The target is ATP phosphoribosyltransferase from Pseudomonadota; the sequence used here may be only one domain of it.

Target sequence: MSGNPMITLALSKGRIFDDTVPLLEAAGIPVDPSELESRKLILPTGDPLLRLVIVRASDVPTYVQYGAADIGVAGKDVLLEHGGEGLYQPIDLNIARCRLSVAAPSGFDYAQAVRRGARLRIATKYVESARRHFAAKGVHVDLIKLYGSMELAPLVGLADAIVDLVSTGSTLRANDLVEVEKIMPISARLIVNQASLKTKAARLQPLLAAIAAAVRKD

The binder is a 64-residue miniprotein, and this is the sequence it started from: QVIVFGLSSSELRAVIRRFKEFAKKKDPNAKPTAEQVIKALRRYEEDPDGFWDDDDSLEELFRR

The two are predicted to dock like this:
């Protein structure tokens, strides 16, 4: 039914969900946050032709790329690691704001290590972003991919520094880490399956316009 | 190059906690090297049950 297709929006729990719900409401699509308390992974919205699928943040771009979802919300950090292939990114939602940064123990002289050409061990979830950043600077690194708790790596001697997201800096301070270099700002993007944008245009274009308008009012 | 550990966040914390506790039991002033921590993480990935149940496998990590 090309005139009235279901639209599936991929979201992750946590900050992405919490920040997206108000934008959907401002776009005329109420979402009951208590729906996350159910064990269901597919959640309704106030629009009977729009549903949510709850997936891990790192999987959202893949769900959209291969058409398991028509649209999704993913941080720029996640999108850069995925590569963005097969995705259209029409809207910066300006939510879930943070920055990708290098952090190191307060006693580690990062600037001197870089100037001296030292080979650094870097723990990160963001291997591709880290590789590009340090290559652009001419810094030799050994990358250690972890899926979380990167702040632990310097504390136990696994790494000299980390590349991770920073918001308030409170997690860094709690672990005697300091932000030593800012790599880039991060916000969440609305992403769209390229095929869906064509085959479901009548449904998607008004939805995208409403969401874009909601972002501008904020 | 890239070393990858496929551990969840909770697994990483648990493995590190066990390794640190074992290291301190051996030497209260222990400061494990990056190489020892990497070996501990690899041992866990190879044999999780042995990592939790067998102090002898952990003892090998402090030999060169």

Everything below, structures and outcomes alike, was computed rather than measured, and nobody has checked it at the bench.

The first candidate carried A34S, on the binder's second helix. The A34S variant was predicted to reduce binding by a wide margin relative to the reference, which at this point was the starting design. A34 had packed against R121 and L158 of the target. With S34 the model no longer settled on a pose it trusted, so there are no new contacts to read. The likely problem is polarity: serine is only slightly bigger than alanine, but it brings a hydroxyl to a spot that had been in contact with the greasy L158. The reference stayed as it was.

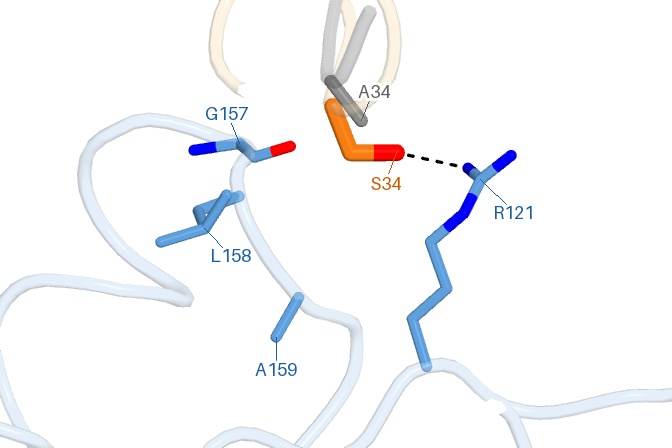
A34S in close-up, with the old side chain in gray, the new one in orange and target residues R121, G157, L158 and A159 in blue. The close-ups each come from a single predicted structure, whose polar contacts are dashed; the text follows the consensus of the predictions, so the two can differ.

Next came K20R, on the binder's first helix. Once K20R was made, the predicted interaction with the target was strengthened, a plain gain. K20 had packed on V156 of the target, and R20 packed on the same residue. The positive charge was kept too, so the listed contacts don't really explain the gain. Arginine's larger side chain may simply cover more surface, but that is an inference. K20R was carried forward, and the design containing it became the reference.

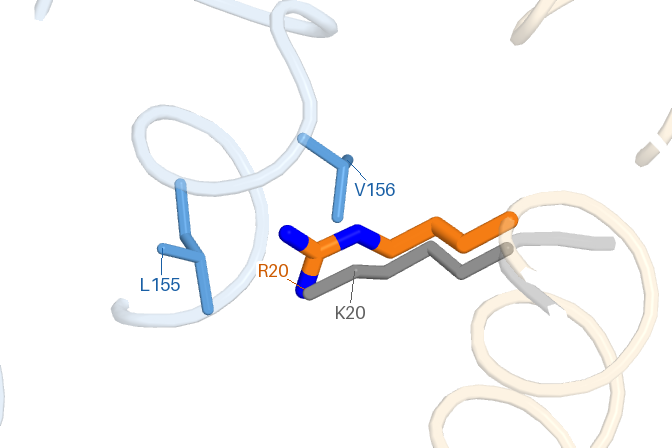
K20R in close-up, with target residues L155 and V156.

The next candidate tested I3V, on the binder's one strand. In the I3V variant, predicted recognition of the target was poorer than in the reference. Residue 3 pairs with the target through its backbone, hydrogen bonding to the backbones of L143 and K145, and V3 kept both of those bonds. What disappeared was a contact elsewhere: the binder's L12 no longer packed on L146. Valine is one carbon smaller than isoleucine, so a little lost bulk may be to blame, though the contacts of residue 3 itself don't show it. I3 stayed.

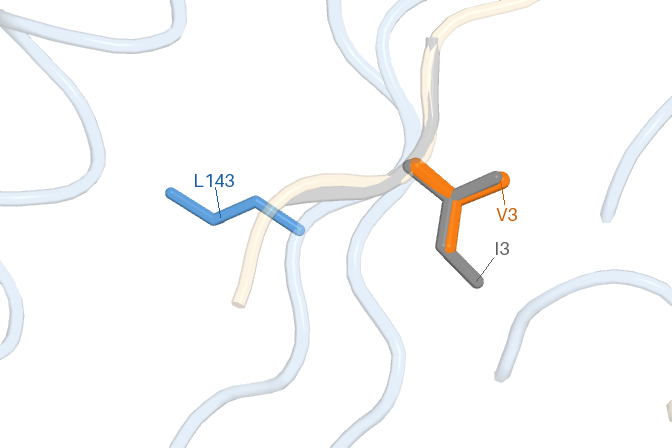
I3V in close-up, with target residue L143.

Then Q1G, at the very start of the binder chain. The predicted effect of Q1G on binding was neutral. Q1 had formed a backbone-to-backbone hydrogen bond with L143 of the target, whereas G1 only grazed D142 and L143. Losing that bond apparently cost little, which suggests that this end of the chain contributes little to the predicted binding. With no gain to bank, the reference kept Q1.

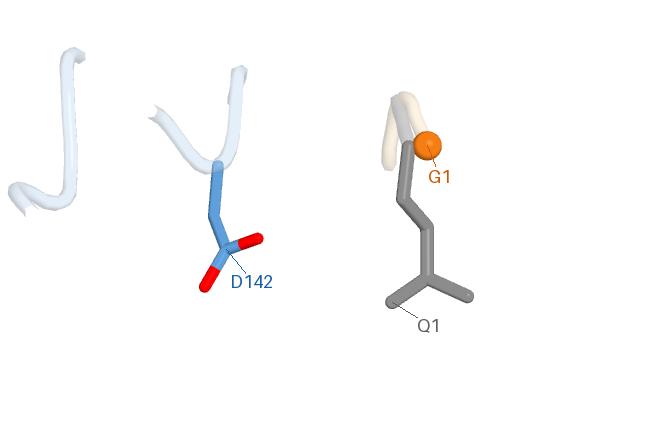
Q1G in close-up, with target residue D142.

V4S went back to the strand. This mutation was predicted to make binding weaker, by a plain margin. V4 had packed on K145 of the target, while S4 made only slight contact with K145 and Y147. The neighbors shifted as well: the binder's I16 picked up L152, but L12 lost S149 and R13 lost L152. The simplest reading is that serine is too small to cover the part of the target that valine had covered. The reference kept V4.

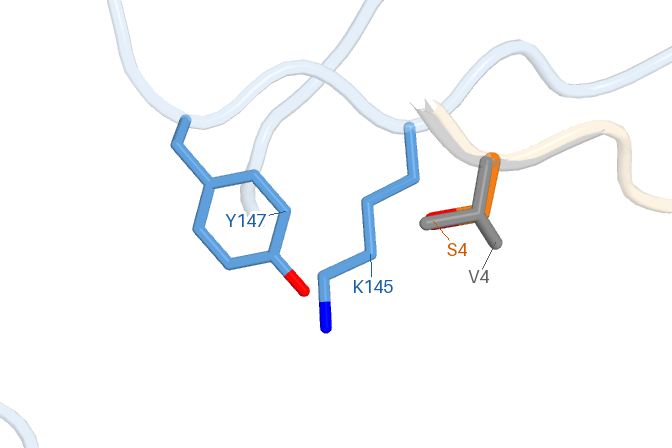
V4S in close-up, with target residues K145 and Y147.

I16A was tried on the first helix. What the I16A variant was predicted to do to binding, relative to the reference, was reduce it heavily. I16 had packed on V156 of the target. The model could not place the alanine version with any confidence, so the new contacts are unknown. Alanine is still nonpolar but much smaller, so the likely loss is hydrophobic bulk against V156. I16 was retained.

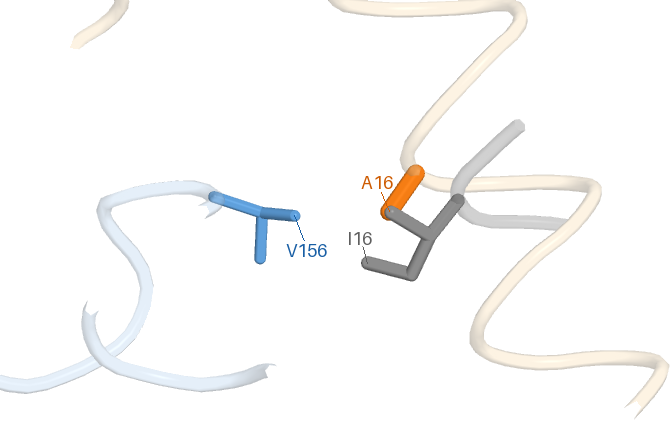
I16A in close-up, with target residue V156.

V2L was a conservative swap just ahead of the strand. Once V2L was made, the predicted interaction with the target was preserved as in the reference. V2 had packed on V127 and L143 of the target, and L2 packed on the same pair. Both side chains are nonpolar, and the site seems to tolerate the slightly larger one. A tie wasn't enough to change the reference, so V2 remained.

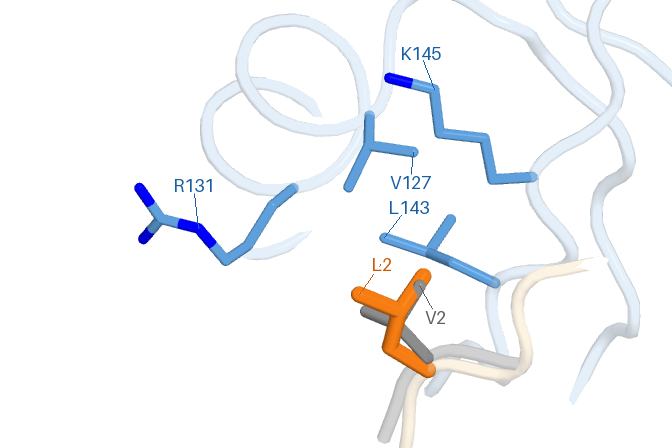
V2L in close-up, with target residues V127, R131, L143 and K145.

F5Q changed the strand's only aromatic residue. In the F5Q variant, predicted recognition of the target was far poorer than in the reference. F5 had done two jobs: its ring packed on I144 and L146 of the target, and its backbone hydrogen bonded to the backbone of K145. For Q5 there was no reliable pose, so it isn't known whether the backbone bond would survive. Glutamine is polar and has no ring, a poor replacement for a side chain resting on isoleucine and leucine. F5 stayed in place.

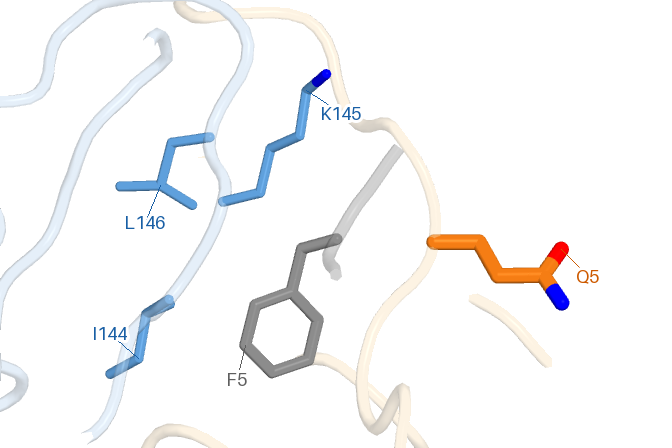
F5Q in close-up, the variant laid onto the earlier design's pose, with target residues I144, K145 and L146.

V2K returned to position 2, this time with a charge. The predicted effect of V2K on binding was strongly negative. The reference still had V2 against V127 and L143 of the target, and with K2 the modelled complex became too uncertain to interpret. Set beside the harmless V2L, this suggests that extra length is not the whole issue. A positive charge is a bad match for two hydrophobic partners. The reference was unchanged.

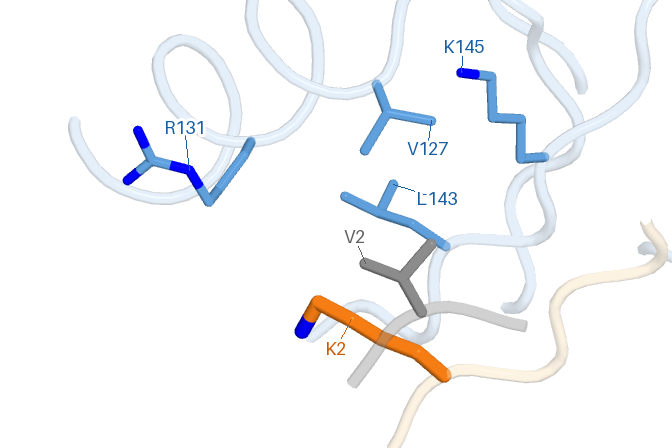
V2K in close-up, with target residues V127, R131, L143 and K145.

L12N fell on the face of the first helix that meets the target. This mutation was predicted to make binding much weaker. L12 had packed on L146 and S149 of the target. N12 left no dependable pose to compare it with. Asparagine is close to leucine in size but polar, so the probable loss is the greasy contact with L146. L12 was kept.

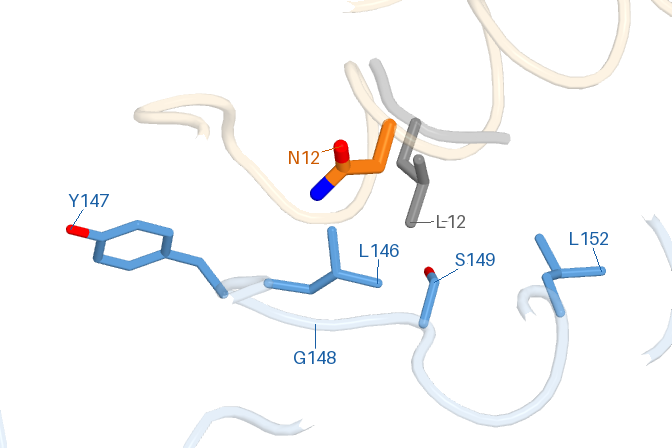
L12N in close-up, with target residues L146, Y147, G148, S149 and L152.

I3H revisited the middle of the strand. The I3H variant was predicted to reduce binding severely relative to the reference. I3 had its two backbone hydrogen bonds, to L143 and K145 of the target. Whether H3 could form them is unknown, because the prediction gave no trustworthy arrangement. Along with the milder loss from I3V, this suggests that the side chain matters here even though the listed contacts are all backbone. Histidine is more polar than either aliphatic residue. I3 held its place.

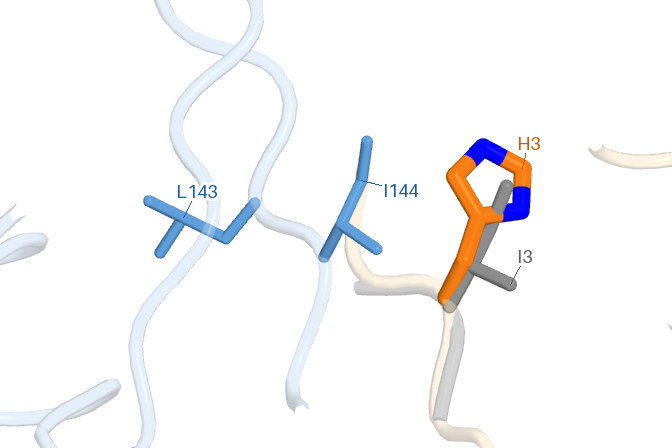
I3H in close-up, with target residues L143 and I144.

G6K put a long side chain on the loop between the strand and the first helix. Once G6K was made, the predicted interaction with the target was strengthened, by a plain margin. G6 has no side chain and had only brushed Y147 of the target; K6 packed on it properly. The likely reason is reach, since lysine's long chain can lie against the tyrosine where glycine had nothing to offer. G6K was carried forward, so the reference now held K20R and G6K.

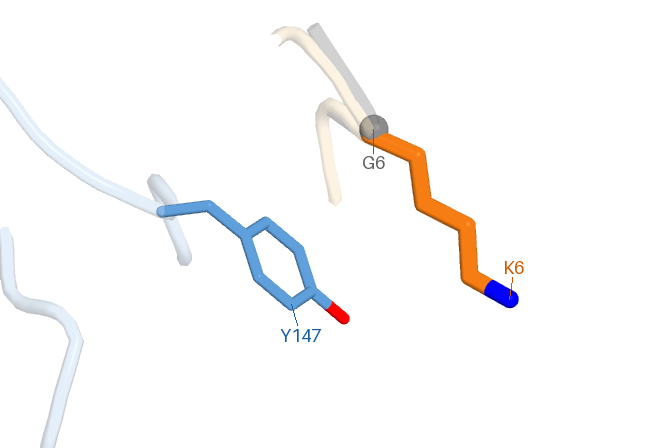
G6K in close-up, with target residue Y147.

F5M asked whether a nonpolar side chain without a ring would do at position 5. In the F5M variant, predicted recognition of the target was far poorer than in the reference. M5 kept the backbone hydrogen bond to K145 and the packing on L146 but lost I144. Other binder contacts went too: K6 with Y147, L12 with S149, and R20 with L155. Since polar glutamine and nonpolar methionine both failed badly in the predictions, the aromatic ring itself is probably what counts. The reference kept F5.

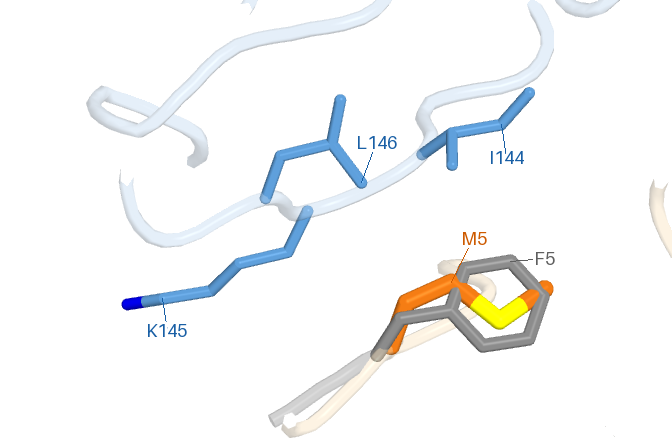
F5M in close-up, with target residues I144, K145 and L146.

Q1F placed a big aromatic at the start of the chain. The predicted effect of Q1F on binding was negative, though not drastic. In this reference Q1 only skimmed D142 and L143 of the target, and F1 actually gained a backbone hydrogen bond with L143. So the contacts don't explain the loss. A bulky hydrophobic side chain may sit poorly beside the charged D142, but that is tentative. Q1 stayed.

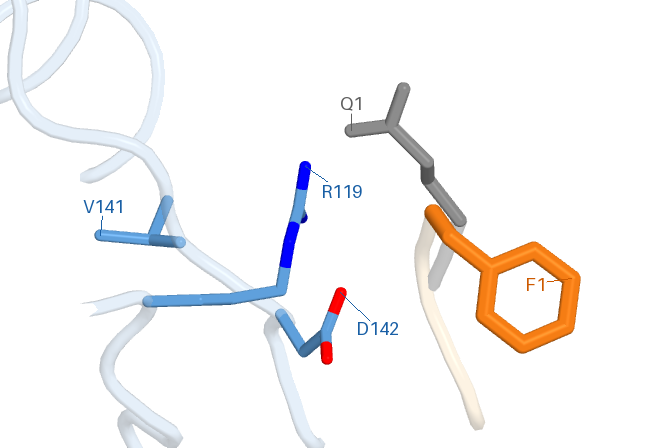
Q1F in close-up, with target residues R119, V141 and D142.

F19I was made on the first helix, at a residue with no steady contact to the target. This mutation was predicted to make binding stronger, again by a plain margin. I19 itself did no more than graze V156 of the target. The bigger changes were elsewhere on the binder: I16 added L152, while K31 packed on V156 and its side chain hydrogen bonded to the backbone of P154. The smaller side chain may have let the binder settle differently, but the contacts can't prove it. F19I was carried forward, joining K20R and G6K in the reference.

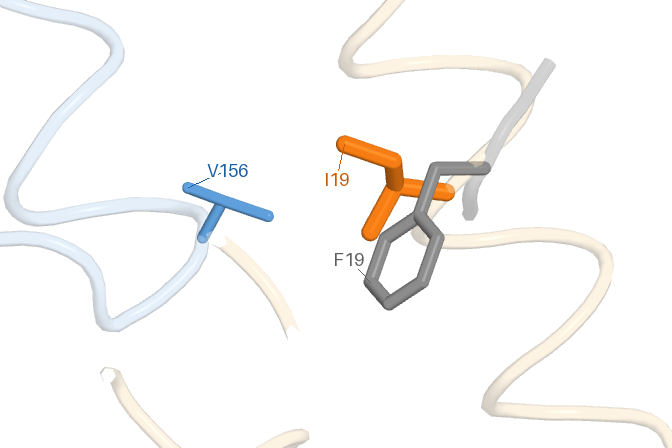
F19I in close-up, with target residue V156.

V4E tried a charged residue at the strand position where serine had done poorly. The V4E variant was predicted to do essentially nothing to binding relative to the reference. V4 had packed on K145 of the target. E4 packed on both K145 and Y147 and hydrogen bonded to Y147, while the binder's Q1 gained a backbone bond with L143. Glutamate is long enough to keep the coverage serine lost, and its negative charge suits K145. Still, the added contacts bought no predicted gain, and V4 remained.

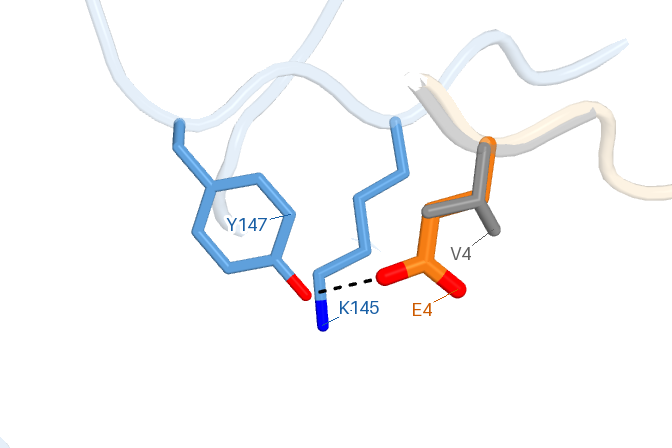
V4E in close-up, with target residues K145 and Y147.

I16M swapped one nonpolar residue for another on the first helix. Once I16M was made, the predicted interaction with the target was badly undermined. I16 had packed on L152 and V156 of the target; M16 kept V156 and lost L152. Methionine is not short of bulk, so the size argument for I16A can't be the whole story. Isoleucine's branched shape may be what fits here. The reference kept I16.

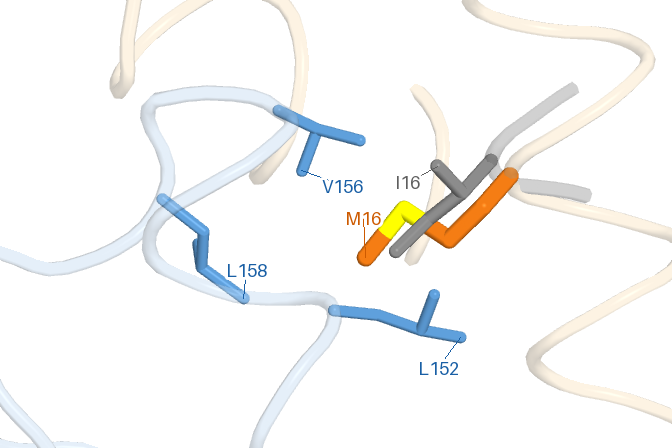
I16M in close-up, with target residues L152, V156 and L158.

The best design overall was therefore the start plus K20R, G6K and F19I, predicted to be far better than where it began, with a confidently modelled interface: QVIVFKLSSSELRAVIRRIREFAKKKDPNAKPTAEQVIKALRRYEEDPDGFWDDDDSLEELFRR

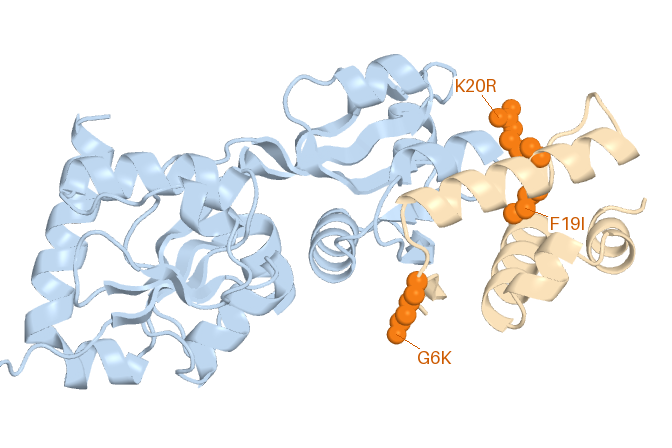
The whole final complex, with the target in pale blue, the binder in pale orange and the side chains that differ from the start as orange spheres.

So what does this target seem to want from a binder? The predictions favor a strand that pairs with the backbones of L143 and K145, with a greasy helix face beside it. Position 5 should be phenylalanine, as neither a polar nor a flexible nonpolar substitute held up. Position 3 favors isoleucine, position 2 an uncharged aliphatic, and position 12 leucine over asparagine. Position 16 is fussy: isoleucine beat both a smaller and a similarly bulky residue against L152 and V156. At 34, keep the small, nonpolar alanine near R121 and L158.

Around the edges, longer polar or charged side chains can pay off. Lysine at 6 covers Y147, and arginine at 20 beat lysine near L155 and V156, for reasons the contacts leave open. Position 4 accepts valine or glutamate but not little serine. Position 1 matters least, though phenylalanine was predicted to hurt. Isoleucine at 19 helped, perhaps indirectly. S9 and R13, which hydrogen bond to S149, and V37, I38 and L41, which pack on L158, were never varied, so keeping them is the cautious choice rather than a tested one.

Above all, avoid putting polar or charged groups against V127, L143, I144, L146 or L158, and don't count contacts alone: Q1F and V4E both gained some without any predicted benefit.